# Mutations in a minibinder against a Stage 0 sporulation protein A homolog

The target was the Stage 0 sporulation protein A homolog from Oscillospiraceae, possibly a single domain of it.

Target sequence: MDRILIAAGSDKHVSALVGQLKEIFPGVRFSSASTGREARRAVSEQDFDMMVVSCPLPDENGIDLAEFVYSSSDAMCVLLVKGDISDDVADRVEDFGAMVISKPLNREIFYRAMRFTAAARKRMLGIRSENIKLQKKLEEIRSVNRAKLALMQYLGFTEQQAHRYIEKEAMDMRCTKLEVARKVIKMYEV

Starting binder: MSEEERREEEAREYLEAFRRLLEEGRRSGRSPEELEEEIEFNIILYFEDEEERERRREEFRELLR

Modelled complex:
């Protein structure tokens, strides 16, 4: 946990939250935003690990920030709300992976919620990394298959001959099969 | 019911919920200093008007005495 953005309508709110969060996340850097507009700008310009929103903000209720953070960054969103939220709002917030905590805040529950949110983010980034790896593997398979089809169509190769050609060319040129496939596609598919 | 009456009812419900949290903390052995810090934190986060904060602060400090 390196950077936290605090969205709160007063300096007192910011100071109170910083005081508690420093104990939970030693060495974290804080930025603040006094309005929803400022919070949205900050998230667009910098990378944060978490955004904590003391709802409401002077210019909006703050619940909609959960959707914004979900769609525009990797930051986790925590909403501190007065009272309960409706089932419709709760469903929407859950779809965006945001944590909602009702005031008054129990210190132990707040601590556990912040720690859980940090752990959830770490797990989500790990899943995203694996997804990127899988997408790269799929692109390689698709590109190699396209290249094989091009070799079969334009050079009359059998599938096995096209396969061996790509493997041999990758070995001879000391590059990946994907790189060979891209060259073949560029050469024969206009 | 007026909007001001609604806000007063919400504040009353909030204060009752917070009173229960403080009593639970006292029963579980939290120090008066820890309870005072929790009062200040929650009063700041819920109330925006400084006069109301001070009034509520005093109200809950009486519970600790």
């Amino acid at each position: 946990m390196d950077r936290i953005l605090i969205a709160a309508g007063s300096d007192k709110h910011v100071s109170a939250l910083v005081g508690q969060l420093k104990e939970i996340f030693p060495g974290v850097r804080f930025s603040s935003a006094s309005t929803g507009r400022e919070a949205r700008r900050a998230v667009s310009e910098q990378d944060f690990d978490m955004m904590v929103v003391s709802c409401p903000l002077p210019d909006e209720n703050g619940i909609d920030l959960a959707e914004f953070v979900y769609s525009s960054s990797d930051a986790m969103c925590v909403l501190l709300v007065k009272g309960d939220i409706s089932d419709d709002v709760a469903d929407r917030v859950e779809d965006f992976g945001a944590m909602v905590i009702s005031k008054p805040l129990n210190r132990e529950i707040f601590y556990r919620a912040m720690r859980f949110t940090a752990a959830a983010r770490k797990r989500m980034l790990g899943i995203r990394s694996e997804n990127i790896k899988l997408q790269k593997k799929l692109e390689e398979i698709r590109s190699v298959n396209r290249a094989k089809l091009a070799l079969m169509q334009y050079l009359g190769f059998t599938e096995q001959q096209a396969h061996r050609y790509i493997e041999k060319e990758a070995m001879d040129m000391r590059c990946t099969k994907l790189e060979v496939a891209r060259k073949v596609i560029k050469m024969y598919e206009v | 019911m007026s909007e001001e009456e609604r806000r007063e009812e919400e504040a009353r419900e909030y204060l009752e919920a917070f009173r229960r949290l403080l009593e639970e903390g006292r029963r579980s052995g939290r120090s008066p200093e820890e309870l005072e810090e929790e009062i200040e934190f929650n009063i700041i986060l819920y109330f925006e008007d400084e006069e109301e904060r001070e009034r509520r602060r005093e109200e809950f400090r009486e519970l600790l005495r």

Every structure and outcome here is a prediction, and none rests on a binding measurement.

## Trial 1: Glu51 to Asp

The first mutation shortened Glu51, a residue in the binder's third helix with no steady target contact. Predicted stability was essentially unchanged. Aspartate also stayed clear of the target, and the starting design remained the baseline.

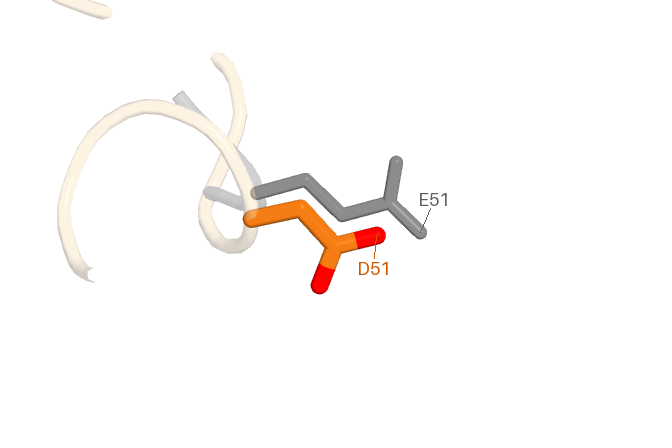
Binder Glu51 to Asp, with the old side chain gray and the new one orange; target residues, blue in these close-ups, are too distant to appear. In every panel, a dashed line is a polar contact in that particular model; a bond that most other predictions lack is treated as absent in the text.

## Trial 2: Glu34 to Gln

Glu34, in the binder's second helix, likewise had no lasting contact. Removing its charge was predicted to leave the complex about as stable as before. Glutamine found no partner either, and was not kept.

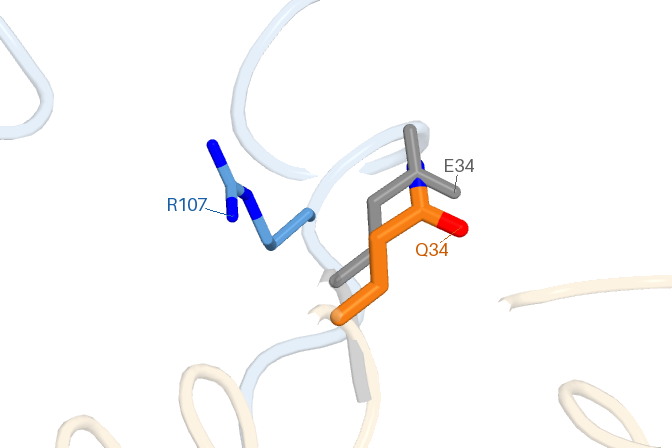
Binder Glu34 to Gln, with target Arg107.

## Trial 3: Tyr14 to Phe, Glu23 to Ala

In the binder's first helix, Tyr14 packed against target Lys103 and Pro104, while Glu23 made no steady contact. The paired mutations were predicted to stabilize the complex and entered the baseline. Phe14 kept the same partners, so the hydroxyl seemed dispensable, and Ala23 stayed out of contact. Alanine generally favors helices, but the contacts did not explain the gain.

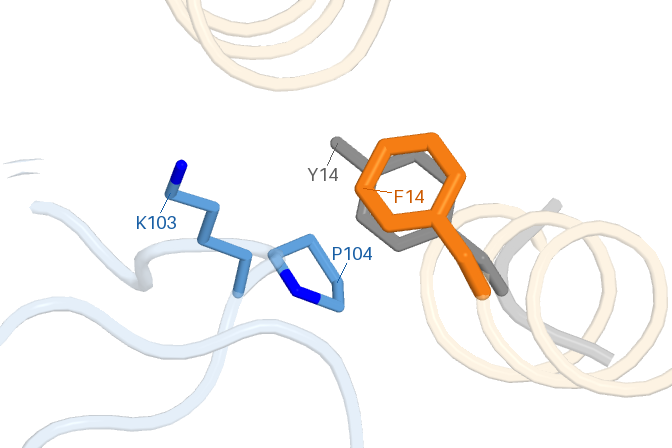
Binder Tyr14 to Phe, with target Lys103 and Pro104.

## Trial 4: Arg30 to His

The binder's loop residue Arg30 only grazed target Glu108. Histidine there made no appreciable difference to predicted stability, and the baseline stood. His30 packed against target Arg107 and hydrogen-bonded to Glu108, and binder Glu24 and Tyr46 gained contacts. However, binder Phe14 lost its packing and Glu37 its salt bridge to target Arg107, so gains and losses may have cancelled.

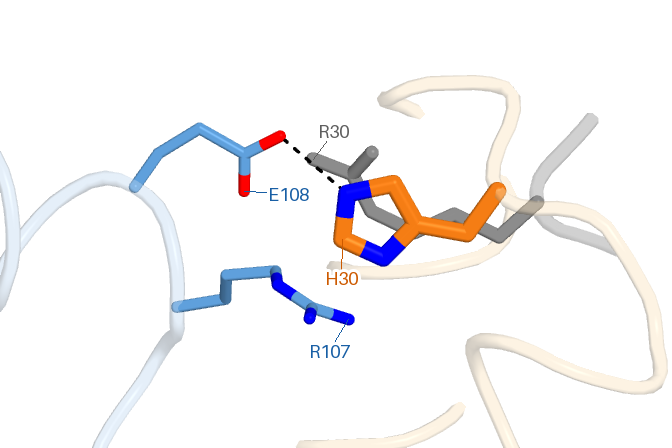
Binder Arg30 to His, with target Arg107 and Glu108.

## Trial 5: Phe41 to Ser, Tyr46 to Gln, Glu48 to Gln, Glu50 to Trp

In the binder's second helix, Phe41 lay against target Ala16, Leu17, Gln20 and Leu105, while Tyr46 packed against Lys82 and Lys103 and made a backbone hydrogen bond to Lys82. Binder Glu48, in the following loop, brushed target His13, and Glu50 formed a salt bridge with target Lys12.

These mutations were predicted to destabilize the complex severely and were discarded. No reliable pose emerged. Stripping both aromatic rings of their packing was a plausible cause, though the charge changes may have contributed.

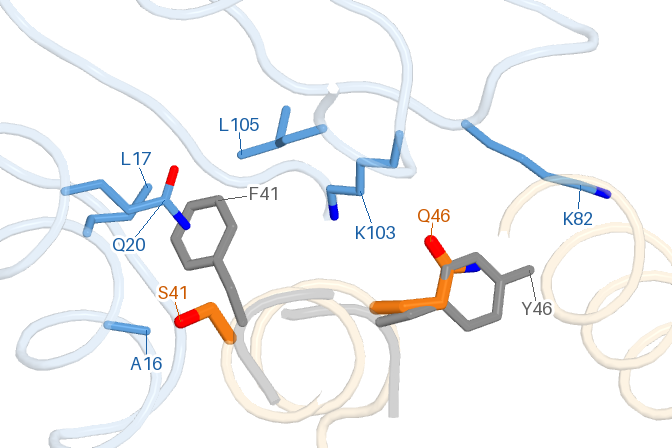
Binder Phe41 to Ser and Tyr46 to Gln, with target Ala16, Leu17, Gln20, Lys82, Lys103 and Leu105.

## Trial 6: Leu45 to Trp, Glu48 to His

Binder Leu45, in the second helix, packed against target His13 and Leu17, and its backbone hydrogen-bonded to Lys103. Binder Glu48 lightly touched target His13. A large predicted destabilization ruled out the pair. The binder could not be placed with confidence, and either mutation might have been responsible.

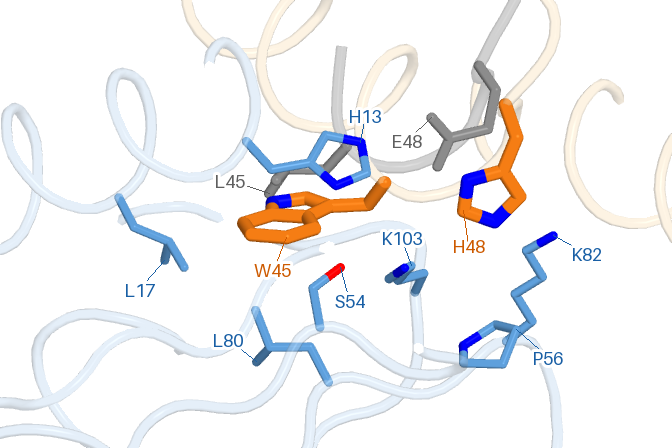
Binder Leu45 to Trp and Glu48 to His, with target residues including His13, Leu17, Pro56 and Lys82.

## Trial 7: Leu45 to Trp

Here binder Leu45, beside target His13 and Leu17, was mutated alone. Tryptophan was again predicted to destabilize the complex greatly and was rejected. With no convincing pose even when Glu48 was intact, it was sufficient to account for the previous result. Its rigid indole probably exceeded the space that leucine filled.

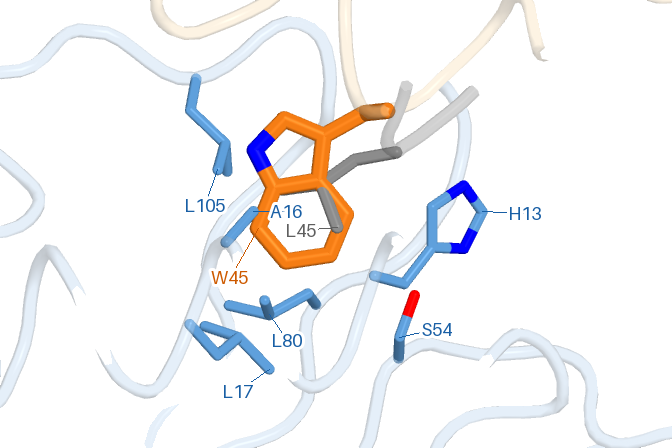
Binder Leu45 to Trp, with target His13, Ala16, Leu17, Ser54, Leu80 and Leu105.

## Trial 8: Asn42 to Glu, Glu48 to Lys

Asn42, in the binder's second helix, packed against target Pro104 and hydrogen-bonded to the Leu105 backbone. Binder Glu48 sat at the edge of target His13. The variant was dropped after a steep fall in predicted stability, with its pose uncertain. Glutamate is longer than asparagine and lacks its hydrogen-bond donor, so it may have mismatched the target backbone, although the charge reversal at binder position 48 could also have mattered.

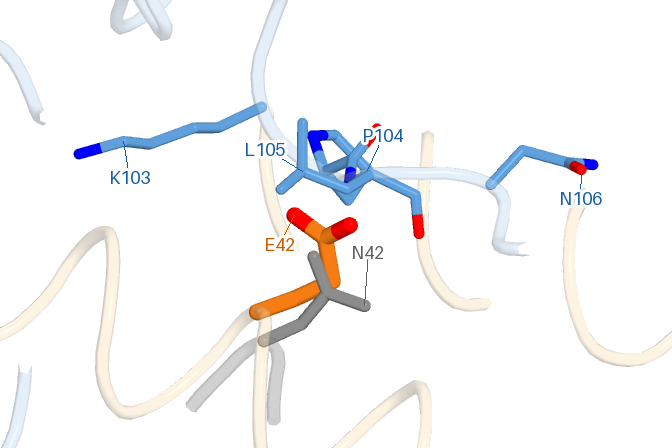
Binder Asn42 to Glu, laid onto the earlier design's pose, with target Lys103, Pro104, Leu105 and Asn106.

## Trial 9: Phe14 to Ile, Tyr46 to Arg, Glu48 to Arg, Arg53 to Lys

Binder Phe14 rested on target Lys103 and Pro104, and binder Tyr46 on target Lys82 and Lys103. The binder's Glu48 skimmed target His13, while its third-helix Arg53 lay near the like-charged target Lys12. The combination was predicted to be strongly destabilizing and was set aside. No dependable pose was found, perhaps because aromatic packing was lost as positive charge was added near target lysines.

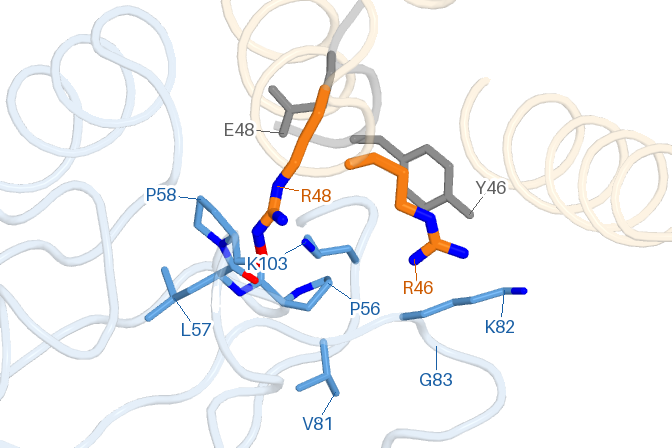
Binder Tyr46 to Arg and Glu48 to Arg, with target residues including Pro56, Lys82 and Lys103.

## Trial 10: Ala17 to Gly, Leu21 to Ile, Glu38 to Gln, Arg53 to Gln

From the binder's first helix, Ala17 contacted target Pro104, and Leu21 contacted Pro104 and Asn106. Second-helix Glu38 packed against target Arg107 and hydrogen-bonded to its backbone, while binder Arg53 remained near target Lys12.

Together the mutations were predicted to stabilize the complex, giving a new baseline. Ile21 and Gln38 preserved their predecessors' contacts, Gly17 only brushed target Pro104, and Gln53 lightly touched target Lys12 and His13. Binder Glu10 gained a salt bridge to target Lys82, and Asn42 and Tyr46 packed more extensively, though Phe14 left target Lys103. Relief of repulsion at Lys12 may have helped, but no mutation was tested separately.

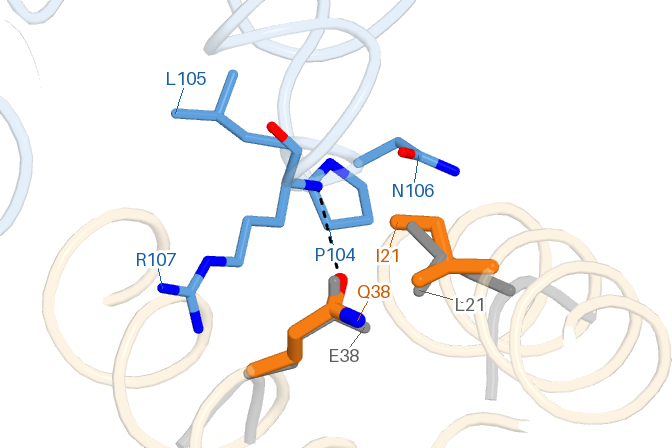
Binder Leu21 to Ile and Glu38 to Gln, with target Pro104, Leu105, Asn106 and Arg107.

## Trial 11: Asn42 to Val, Leu45 to Gln

Binder Asn42 lay against target Pro104 and Leu105, bonding to the latter's backbone, while binder Leu45 nestled among target His13, Leu17 and Leu105. Predicted destabilization was severe, and the baseline was retained. The pose became unreliable, possibly because valine's side chain cannot hydrogen-bond and glutamine brought a polar amide into largely hydrophobic surroundings.

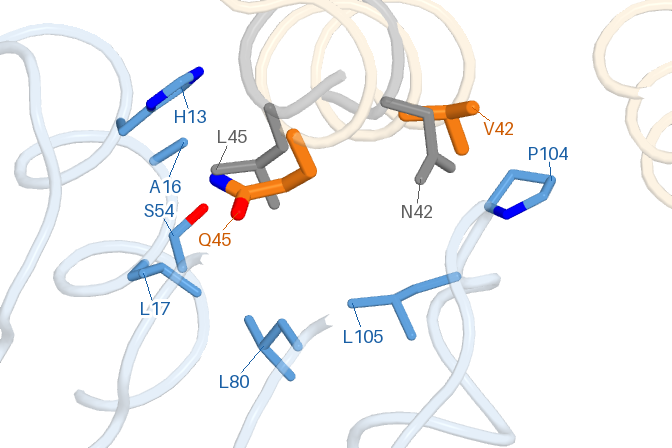
Binder Leu45 to Gln and Asn42 to Val, with target residues including His13, Leu17, Pro104 and Leu105.

## Trial 12: Glu10 to Trp, Glu50 to Gln

Glu10, in the binder's first helix, formed a salt bridge with target Lys82, as third-helix Glu50 did with target Lys12. Replacing both was predicted to destabilize the complex greatly, so neither mutation was kept. Trp10 packed against Lys82, Gln50 scarcely reached Lys12, and binder Asn42 and Tyr46 lost some packing. Binder Glu48 took up a salt bridge with Lys82, apparently without making up for the losses.

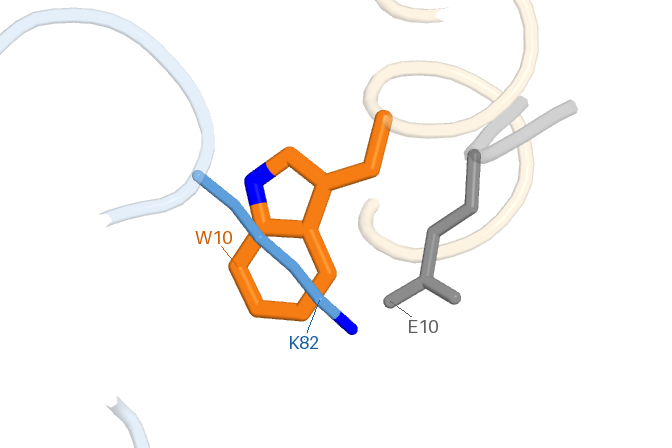
Binder Glu10 to Trp, with target Lys82.

## Trial 13: Glu24 to Lys, Arg30 to Ala, Phe41 to Tyr, Tyr46 to Leu

Binder Glu24, in the first helix, hydrogen-bonded to target Asn106, and binder Arg30 now formed a salt bridge with target Glu108. The binder's Phe41 covered target Ala16, Leu17, Gln20 and Leu105, and its Tyr46 met target Lys82, Lys103 and Pro104.

The complex was predicted to be far less stable, and the set was rejected. Without a trustworthy pose, the cause remained open. Lost polar contacts, an ill-fitting hydroxyl at binder position 41 and the missing ring at 46 were all candidates.

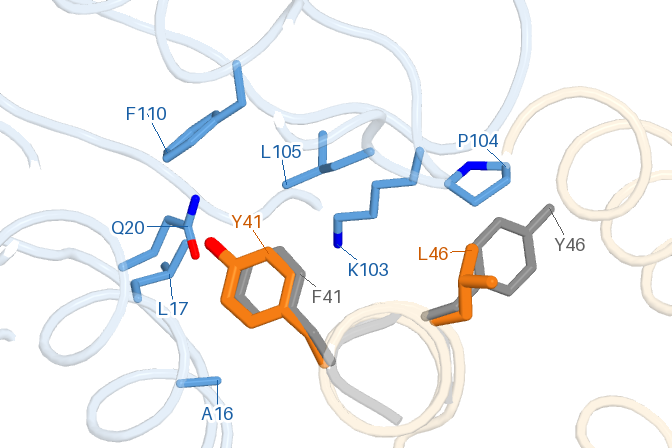
Binder Phe41 to Tyr and Tyr46 to Leu, with target residues including Ala16, Leu17, Gln20, Lys103 and Pro104.

## Trial 14: Phe18 to Tyr, Ile21 to Leu, Leu45 to Ala, Glu48 to Gly

In the binder's first helix, Phe18 touched target Pro104, and Ile21 touched Pro104 and Asn106. Binder Leu45 packed against target His13, Leu17 and Leu105, while Glu48 grazed target His13 and Pro56.

The group was predicted to destabilize the complex and was not adopted. Tyr18 and Leu21 kept the old contacts, but Gly48 had none. Ala45 retained target His13 and the backbone bond to Lys103 while losing both leucines. Binder Gln38 also lost target Arg107, and Ile44 lost its backbone bond to target His13. An underfilled hydrophobic site may have loosened the second helix, though alanine was not tested alone.

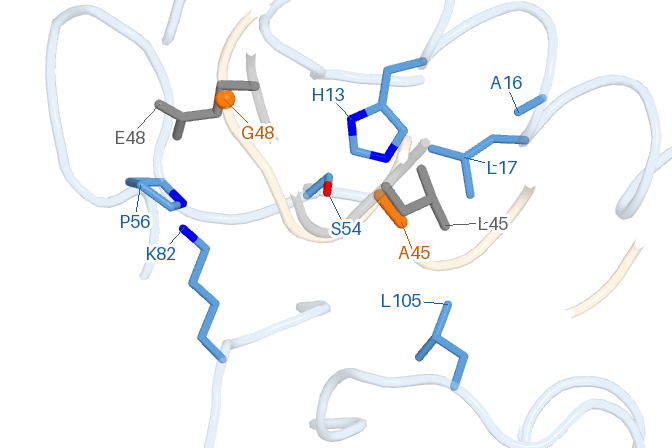
Binder Leu45 to Ala and Glu48 to Gly, with target residues including His13, Leu17, Pro56 and Leu105.

## Trial 15: Ile21 to Met, Ile44 to Tyr

Binder Ile21 contacted target Pro104 and Asn106. Second-helix Ile44 packed against target Lys12 and hydrogen-bonded through its backbone to His13. A sharp predicted destabilization left the baseline in place. No credible pose resulted, and either the longer methionine or the bulkier tyrosine could have crowded the interface.

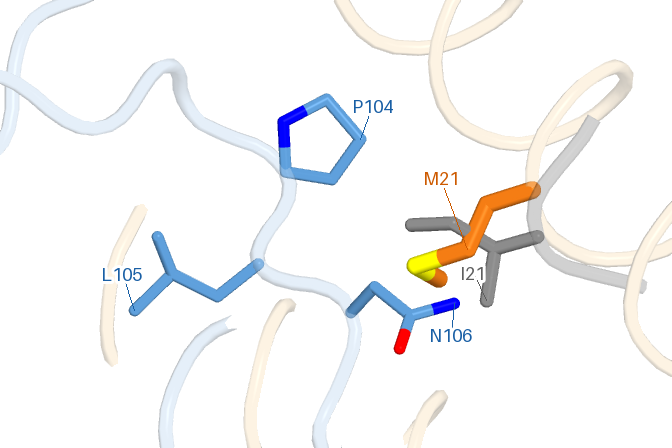
Binder Ile21 to Met, with target Pro104, Leu105 and Asn106.

## Trial 16: Tyr46 to Ala

Binder Tyr46 spanned target Lys82, Lys103 and Pro104, with a backbone hydrogen bond to Lys82. This mutation alone was predicted to destabilize the complex heavily and was discarded. Ala46 held no steady contact, even through its backbone. Binder Glu10 also lost its salt bridge, and Asn42 its packing against target Leu105. The ring probably supported neighboring contacts by lying against proline and the hydrocarbon stems of the lysines.

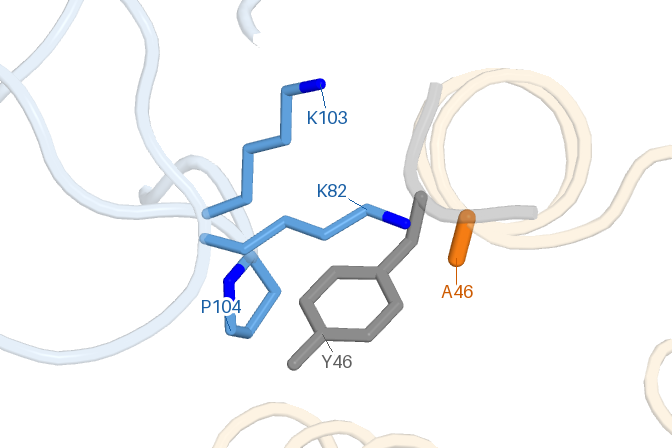
Binder Tyr46 to Ala, with target Lys82, Lys103 and Pro104.

## Trial 17: Phe18 to Met

Binder Phe18 packed against target Pro104 from the first helix. Methionine was predicted to stabilize the complex and was carried forward. It kept the proline contact, while binder Phe47 gained a backbone hydrogen bond to target His13, and binder Glu48 packed against target Pro56 and formed a salt bridge with Lys82. Binder Asn42 lost its packing against target Leu105. The more flexible side chain may have let the binder settle differently.

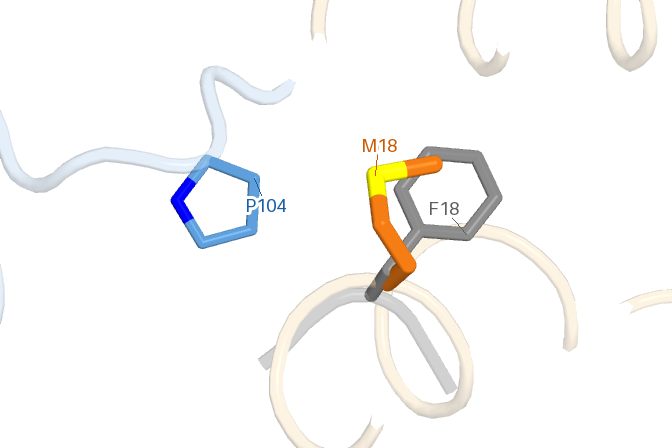
Binder Phe18 to Met, with target Pro104.

## The final design

The best design combined Tyr14 to Phe, Ala17 to Gly, Phe18 to Met, Leu21 to Ile, Glu23 to Ala, Glu38 to Gln and Arg53 to Gln. Its complex was predicted to be far more stable than the starting one, with a confidently modelled interface.

Final binder: MSEEERREEEAREFLEGMRRILAEGRRSGRSPEELEEQIEFNIILYFEDEEEQERRREEFRELLR

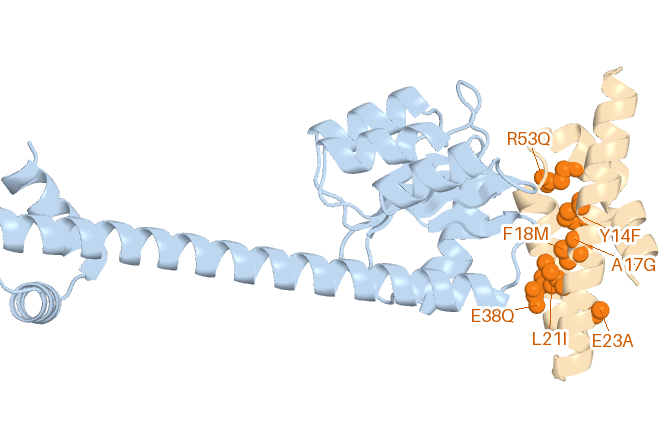
The final complex, with the target pale blue, the binder pale orange and side chains that differ from the start as orange spheres.

## What the target favored

The predictions favored preserving the binder's second helix. Leu45 supplied a medium-sized hydrophobic side chain against target His13, Leu17 and Leu105, and Tyr46 an aromatic ring against Lys82, Lys103 and Pro104. Single mutations argued against tryptophan at 45 and alanine at 46. Combined mutations gave weaker support for keeping binder Phe41 against target Ala16, Gln20 and Leu105, Ile44 against Lys12, and the Asn42 amide bonded to the Leu105 backbone.

Around target Pro104, the predictions favored nonpolar packing from binder Phe14, Met18 and Ile21, with methionine preferred to phenylalanine at 18. At the rim, the final model paired opposite charges: binder Glu10 and Glu48 with target Lys82, Glu54 with Lys12, Glu37 with Arg107, and Arg30 with Glu108. Neutral Gln38 sufficed for the bond to the target's Arg107 backbone. Less directly, the predictions argued against placing positive charge near the target's lysines or removing the acidic side chains that paired with them.